# Designing a minibinder against DsrE

The target is the sulfur reduction protein DsrE from Pseudomonadota.

Target sequence: MRRFSTLAAVAALAFAANAAAEQPAGFWTTPTIEGYGKIHYLPNSAYKPDPRQTYKIVFALTQAAKAPDQVNPALDRVARTVNLYVAAGVPLKNLKFVAVASGAATQLVLDDAHYQAAFKTANPNLPLIEKLRKAGVDVAVCAQAVAEHDFQYEWVDKHVTTALSALTTVTTLEHQGYDLMAL

Starting binder sequence: VSSSDAQASWAIFQARQVRKKRKKGGDDDDDAYDDFESFLSTMSPEIAAAARALANGDMSEEDFEFFYLRHQ

In silico complex, binder last:
């Protein structure tokens, strides 16, 4: 059962008889990666990023979406992380983010033609990958996983970096001071 | 919302990858953890059982696709 927001419904027209109300219209925003990774920023919250710091994160994406037409939830959470840090005042140039796909997440990097051939629908992740690249996020795929899935390297979308391995991506970046976020 | 054909193809691909790993009898560097059961948890018990049979080689891909389309 849906709840109506009290912000817009302070006009007293939301009759949610004993049902949970959703947040008001406009509560959720996607201020930097538009259309993805929705957030609600709270200025008076704890553990906010320091706007003067550089943040280095490597995201490990290993799980498939529930459906082939669904944006990968882990990839969407990468977008949420960008939106949160920028909303907190950290400039994009100070975010050093790498998202590496492997395991069951590997197919999210296929170009549209090969994704369509395999799964009979367009790859829903490609618009998000483009927006992440434009924001300075390095979206990568484990080359070992590409081969293990019997994909050709030419099938990987041109906006995706081919990494030697997700294993070496994580350890190399951790050596450089990146925090690992397994998604 | 994806078509039933797309959903069946998606499930077949996941089962195919698991079957390949089981035939090899070993790990590779793209296998962080066998999460096939986690993937199946999004399915009805009947479809999950069929997907396990597919991954084990006990059901053909053609039979699974037919089963899937009738039981979703």
């Amino acid at each position: 059962m849906r709840r109506f927001s009290t912000l817009a419904a302070v006009a007293a027209l939301a009759f949610a008889a004993n049902a949970a109300a959703e947040q008001p219209a406009g509560f959720w925003t996607t201020p930097t990666i538009e259309g993805y990774g929705k957030i609600h920023y709270l200025p008076n919250s704890a553990y906010k990023p320091d706007p003067r710091q550089t943040y280095k994160i490597v995201f490990a994406l290993t799980q498939a979406a529930k459906a082939p037409d669904q944006v990968n939830p882990a990839l969407d959470r990468v977008a949420r992380t960008v939106n949160l840090y920028v909303a907190a005042g950290v400039p994009l140039k100070n975010l050093k983010f790498v998202a590496v796909a492997s395991g069951a997440a590997t197919q999210l990097v296929l170009d549209d033609a090969h994704y369509q051939a395999a799964f009979k629908t367009a790859n829903p992740n490609l618009p998000l990958i483009e927006k992440l690249r434009k924001a300075g996020v390095d979206v990568a795929v484990c080359a070992q996983a590409v081969a293990e899935h019997d994909f050709q390297y030419e099938w990987v979308d041109k906006h995706v970096t081919t990494a030697l391995s997700a294993l070496t991506t994580v350890t190399t970046l951790e050596h450089q001071g990146y925090d690992l976020m397994a998604l | 919302v994806s078509s039933s054909d797309a959903q069946a193809s998606w499930a077949i691909f996941q089962a195919r990858q698991v079957r390949k790993k089981r035939k090899k009898g070993g790990d590779d560097d793209d296998d962080a953890y066998d999460d096939f059961e986690s993937f199946l948890s999004t399915m009805s018990p009947e479809i999950a059982a069929a997907a396990r049979a597919l991954a084990n080689g006990d059901m053909s891909e053609e039979d699974f696709e037919f089963f899937y389309l009738r039981h979703q």

All structures and outcomes here are computed rather than measured, and real binding may differ.

## Step 1: A32Y

The starting binder is our first template, the design each variant is built on and compared with. Its Ala32, in helix 2, has no lasting contact with the target. What does the much larger side chain of A32Y do?

Result: The mutation comes out ahead in the prediction and joins the template. Tyr32 only grazes target Ala104, perhaps filling space that alanine leaves empty.

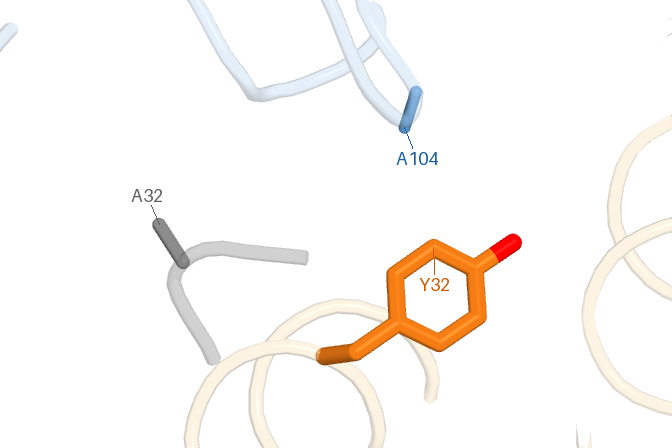
A32Y beside target Ala104, with the old side chain gray, the new one orange and the target blue. These views use one predicted model apiece and draw its polar contacts as dashes; a bond that most other predictions lack is treated as absent in the text.

## Step 2: F13H and Q14H

In binder helix 1, Phe13 nestles among target Gln107, Phe119, His149 and Phe151, while Gln14 brushes target Ala104, Ala64 and Gln107. Can histidine serve at both positions?

Result: The pair is predicted to be severely damaging, and no reliable binding pose emerges. A polar ring may suit Phe13's largely aromatic pocket poorly, though either mutation could be responsible.

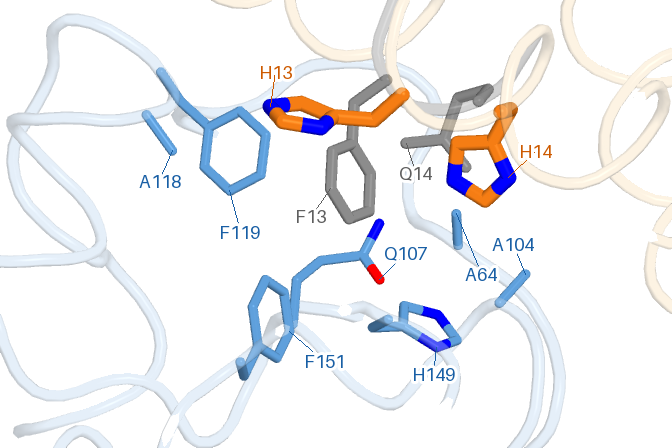
F13H and Q14H overlaid on the template's pose, near target Ala64, Gln107, Phe119, His149 and Phe151.

## Step 3: D31E

Binder Asp31, in helix 2, makes no consistent target contact. Does lengthening it by one carbon matter?

Result: D31E is predicted to be tolerated, without gain, so aspartate stays. Glutamate carries the same charge and likewise finds no partner.

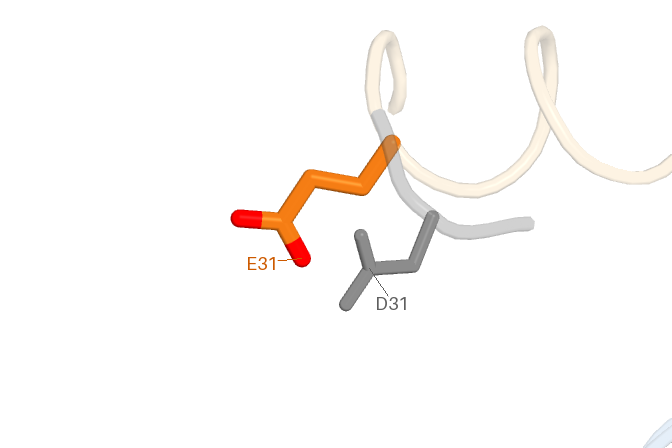
D31E, with no target residue near enough to show.

## Step 4: F39A

Phe39 of binder helix 2 rests against target Lys66. What happens when F39A removes its ring?

Result: This variant falls far behind in the prediction. Ala39 does not engage the target, and binder Ser38 loses its backbone hydrogen bond to Lys66, although binder Ser9 gains contact with target Phe119. The weakened hold on Lys66 is a likely cause.

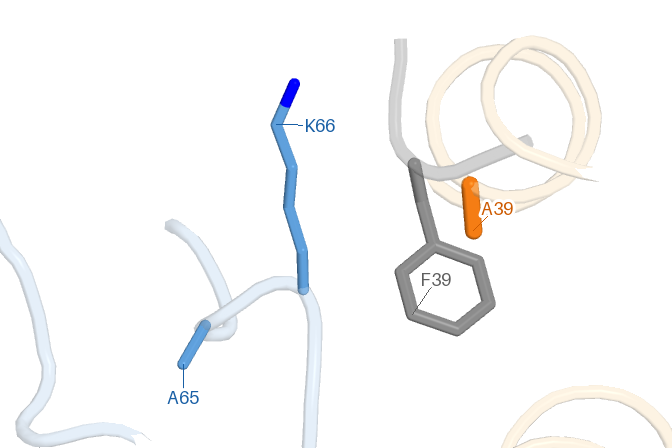
F39A beside target Ala65 and Lys66.

## Step 5: F39D and Q72W

F39D replaces the ring lying against target Lys66 with an acid. Q72W puts tryptophan at the binder's C-terminus, which has no regular target partner. How does the pair fare?

Result: It comes out far behind, and the prediction cannot place the binder with confidence. An opposite charge at position 39 may not replace the ring's packing, but the tryptophan's effect cannot be separated out.

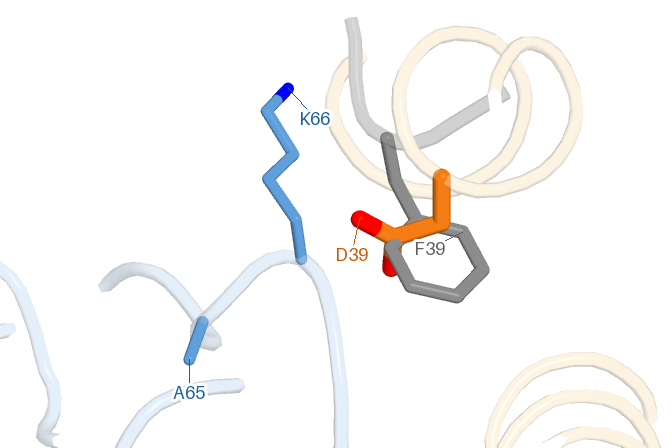
F39D beside target Ala65 and Lys66.

## Step 6: A6S and K20R

In binder helix 1, Ala6 leans on target Lys120. Binder Lys20 forms a salt bridge with target Asp150 and a hydrogen bond to the backbone of target Glu148. What do two conservative mutations do here?

Result: Together they are predicted to be damaging. Ser6 hydrogen-bonds to the backbone of target Phe119 and Lys120, and Arg20 keeps the salt bridge. However, the Glu148 bond disappears, as does binder Ser38's bond to target Lys66, and these losses may outweigh the gains.

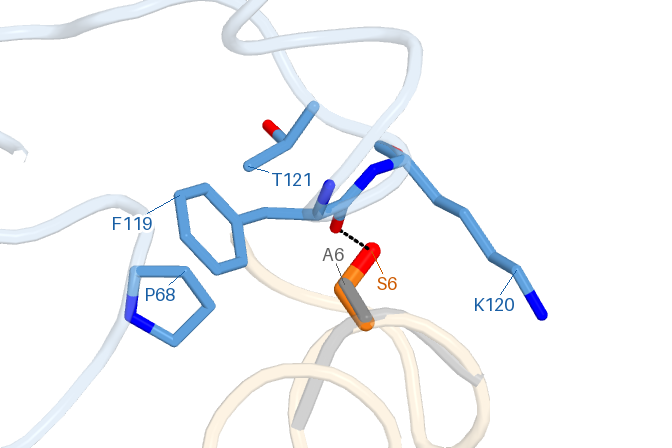
A6S among target Pro68, Phe119, Lys120 and Thr121.

## Step 7: S38K

Ser38, in binder helix 2, makes a backbone hydrogen bond to target Lys66. How does a long, positive side chain fit here?

Result: S38K comes out behind in the prediction. Lys38 only skims target Gln63, and the binder shifts, gaining contacts with target Ala104, Phe119 and Lys120 while its N-terminus loses hydrogen bonds to target Asp69. Repulsion from Lys66 might drive the shift.

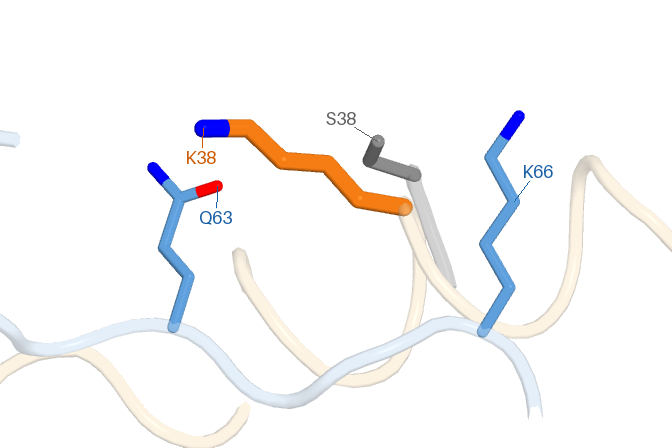
S38K near target Gln63 and Lys66.

## Step 8: A6S and Q17N

Along binder helix 1, Ala6 contacts target Lys120 and Gln17 lies against target His149. What if the first gains a hydroxyl and the second is shortened?

Result: The prediction puts this pair behind the template. Ser6 again bonds to the target backbone, and Asn17 hydrogen-bonds to His149. Elsewhere, binder Lys20 loses target Glu148 and binder Phe39 loses target Lys66, which may cost more than the new bonds provide.

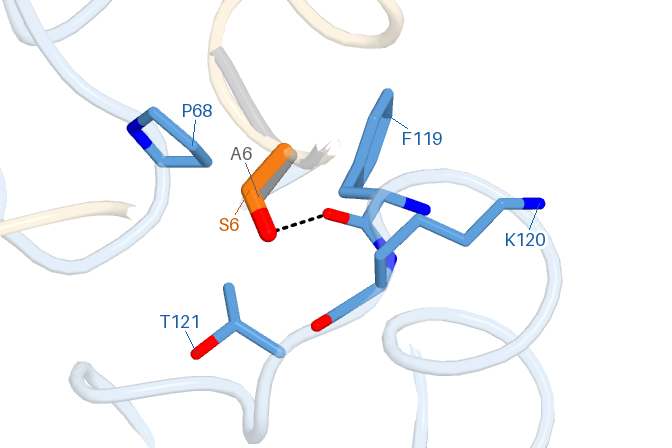
A6S with target Pro68, Phe119, Lys120 and Thr121.

## Step 9: F13L

Binder Phe13 sits against target Gln107, Phe119, His149 and Phe151. Can leucine, hydrophobic but not aromatic, take its place?

Result: F13L is predicted to be highly damaging, leaving no trustworthy pose. Since it is the only mutation, the pocket appears to need the ring's size or flatness as well as its nonpolar character.

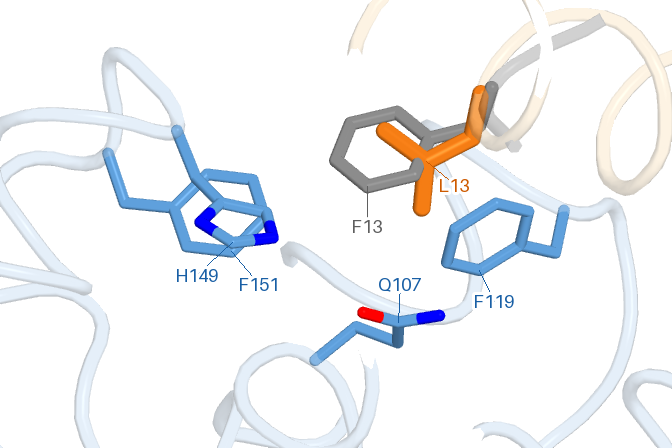
F13L among target Gln107, Phe119, His149 and Phe151.

## Step 10: Q72K

The binder's terminal Gln72 has no persistent contact with the target. Does a positive charge there make a difference?

Result: The variant comes out behind in the prediction. Lys72 has no stable partner either, so the contacts do not explain this.

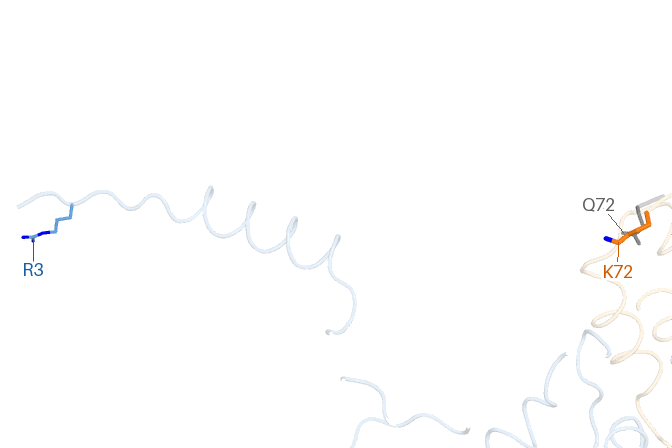
Q72K with target Arg3.

## Step 11: K20G

Binder Lys20 links helix 1 to target Asp150 and the backbone of target Glu148. What follows from removing its side chain?

Result: K20G is predicted to be damaging. Both links vanish, which probably accounts for the drop, and glycine may also loosen the helix.

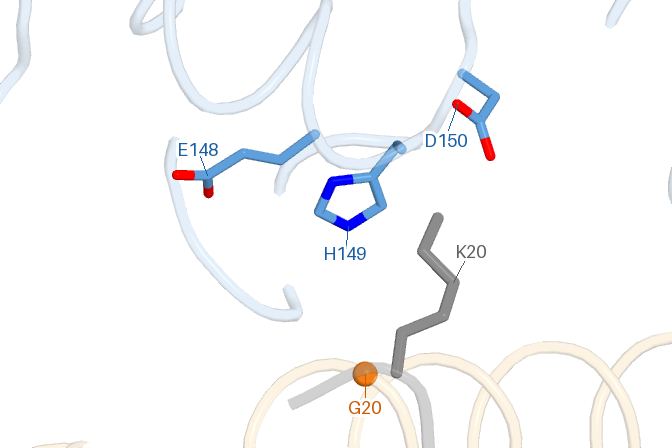
K20G opposite target Glu148, His149 and Asp150.

## Step 12: R19L and D35S

Binder Arg19, in helix 1, does not engage the target, while Asp35, in helix 2, lightly touches target Thr62 and Gln63. What comes of removing both charges?

Result: The pair is predicted to be advantageous, and both mutations enter the template. Ser35 hydrogen-bonds to Gln63, while Leu19 remains unengaged. Binder Ser2 and Ser38 lose contacts with target Asp69 and Lys66, respectively. The new bond may explain the gain, but neither mutation is tested alone.

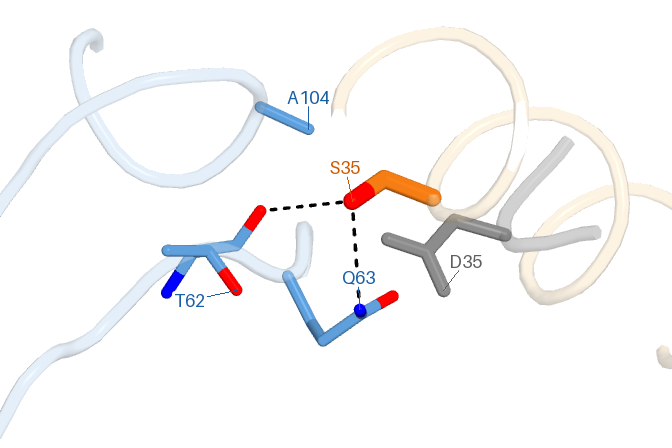
D35S near target Thr62, Gln63 and Ala104.

## Step 13: A6F and Q14K

In this template's helix 1, Ala6 grazes target Pro68, Phe119 and Lys120, and Gln14 brushes target Ala64, Ala65 and Gln107. How are larger side chains received?

Result: They come out far behind, with no dependable pose predicted. Crowding at position 6 or a partly buried charge at position 14 could be the reason.

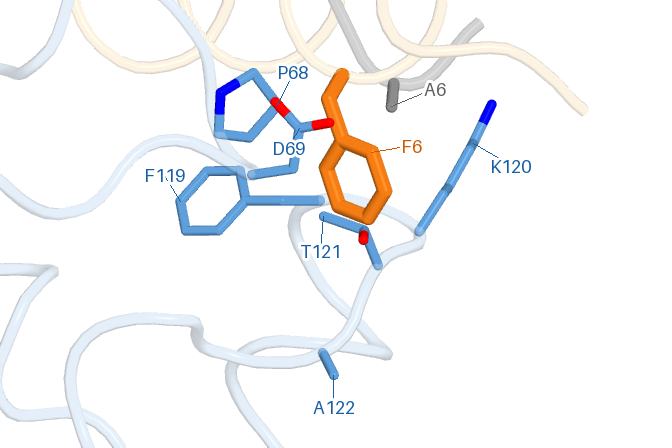
A6F overlaid on the template's pose, near target Pro68, Asp69, Phe119 and Lys120.

## Step 14: S2N and F13L

Ser2, in the binder's N-terminal loop, now lacks a steady partner, while Phe13 still meets target Gln107, Phe119, His149 and Phe151. How does F13L fare alongside S2N?

Result: The combination is predicted to be very damaging. Asn2 reaches target Pro68 and Asp69, but Leu13 retains only Gln107 and Phe119. Consistent with step 9, leucine seems too small to span the pocket.

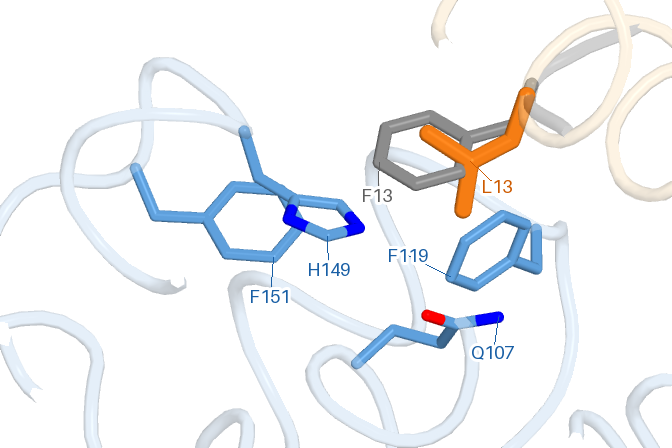
F13L with target Gln107, Phe119, His149 and Phe151.

## Step 15: F39A and T42D

Binder Phe39 and Thr42, the latter in the loop after helix 2, both rest against target Lys66. What if one shrinks and the other turns acidic?

Result: This pair comes out ahead in the prediction and joins the template. Asp42 forms a salt bridge with Lys66, which Ala39 only brushes. Binder Trp10 gains a hydrogen bond to the Lys66 backbone and binder Asp31 bonds to target Thr62 and Gln63, while binder Tyr32 loses a bond to target His149. The salt bridge may make the ring dispensable, although the template has also changed since step 4.

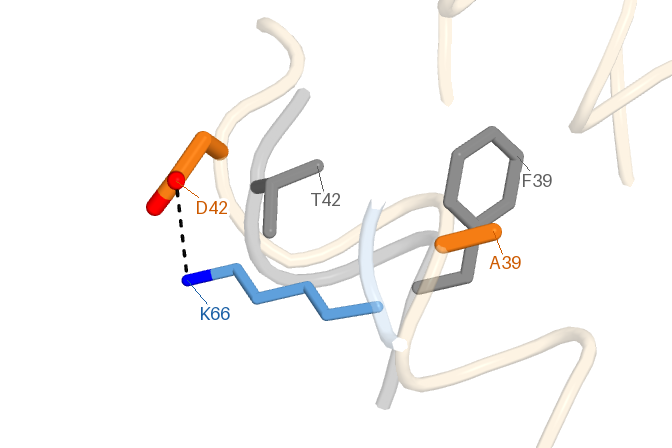
F39A and T42D around target Lys66.

## Step 16: D34E and S41E

In binder helix 2, Asp34 skims target Gln63 and Ser41 hydrogen-bonds to target Lys66. What do two glutamates do?

Result: They come out about level in the prediction and are not kept. Glu34 hydrogen-bonds to Gln63, and Glu41 lies along Lys66 in a salt bridge. With binder Asp42 already paired to that lysine, another acid may add little.

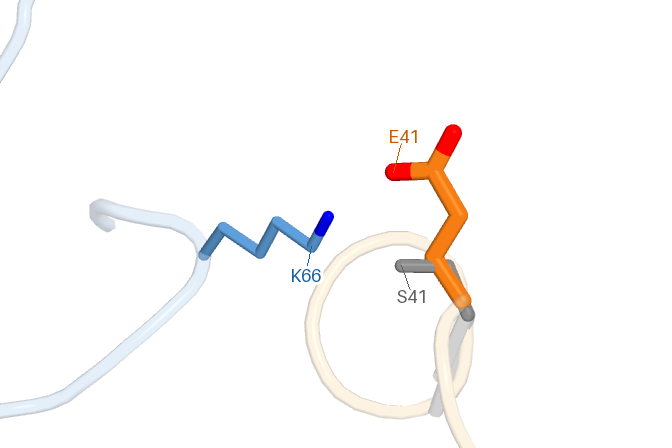
S41E beside target Lys66.

## Step 17: D5E and M59I

Binder Asp5, in helix 1, just reaches target Lys120, and binder Met59, in a loop, has no lasting target contact. Do like-for-like mutations matter here?

Result: The pair is predicted to be tolerated but no better, so the template stands. Glu5 still only grazes Lys120 and Ile59 stays unengaged, probably leaving the interface much as it is.

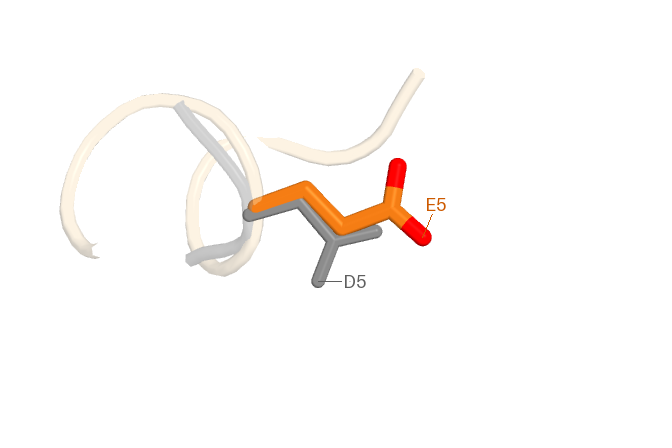
D5E, with no target residue near enough to show.

## Step 18: S41E

Binder Ser41 hydrogen-bonds to target Lys66. What does S41E do on its own?

Result: The prediction is essentially unchanged, and serine stays. Glu41 again lies against Lys66 and forms a salt bridge, apparently an even trade for serine's hydrogen bond.

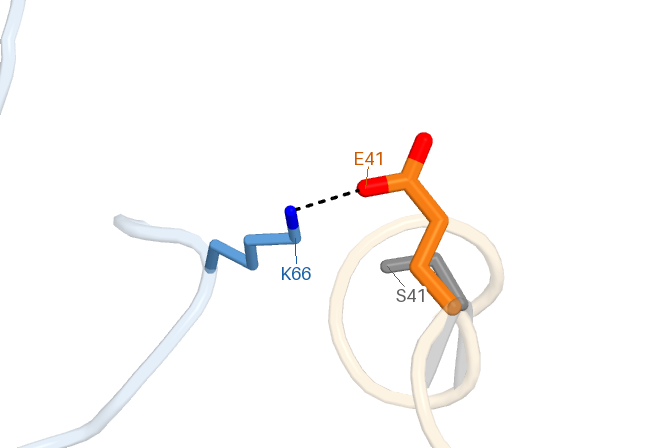
S41E next to target Lys66.

## What DsrE wants from a binder

The best design is the template from step 15, carrying R19L, A32Y, D35S, F39A and T42D. It comes out far ahead of the start, with a confidently predicted interface.

Final sequence: VSSSDAQASWAIFQARQVLKKRKKGGDDDDDYYDSFESALSDMSPEIAAAARALANGDMSEEDFEFFYLRHQ

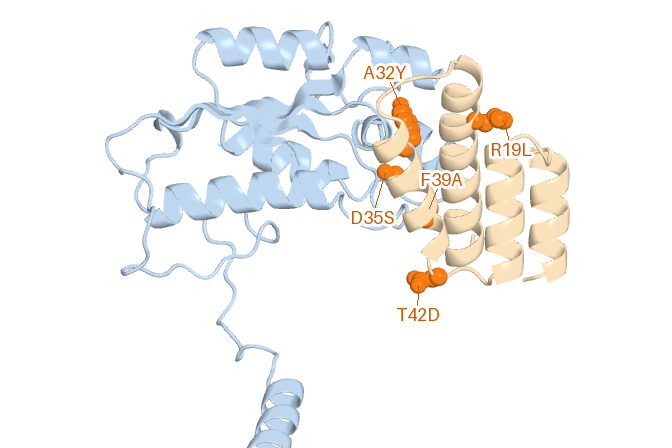
The final complex, with the target pale blue, the binder pale orange and the mutated side chains as orange spheres.

On binder helix 1, the predictions favor aromatic anchors. Phe13 spans target Gln107, Phe119, His149 and Phe151. Trp10, never mutated here, lies against target Ala67, Pro68, Tyr115 and Phe119 and bonds to the backbone of target Ala65 and Lys66. Farther along, binder Gln17 meets target His149, and binder Lys20 holds both target Asp150 and the Glu148 backbone.

Around helix 2, they favor tyrosine at position 32, which ends up against target Gly103, Ala104 and His149, and short polar side chains facing the target loop from Thr62 to Lys66. In the final model, binder Asp31 bonds to Thr62 and Gln63, Ser35 to the Ala64 backbone, and Ser41 and Asp42 to Lys66.

The predictions argue against a smaller side chain at binder position 13, glycine at 20, lysine at 38 or 72, and removing Phe39 without an acid at 42. Changes at 6 and 14 also fare poorly, though they are tested only in pairs. Once Asp42 is present, a further acid at 41 brings no predicted benefit.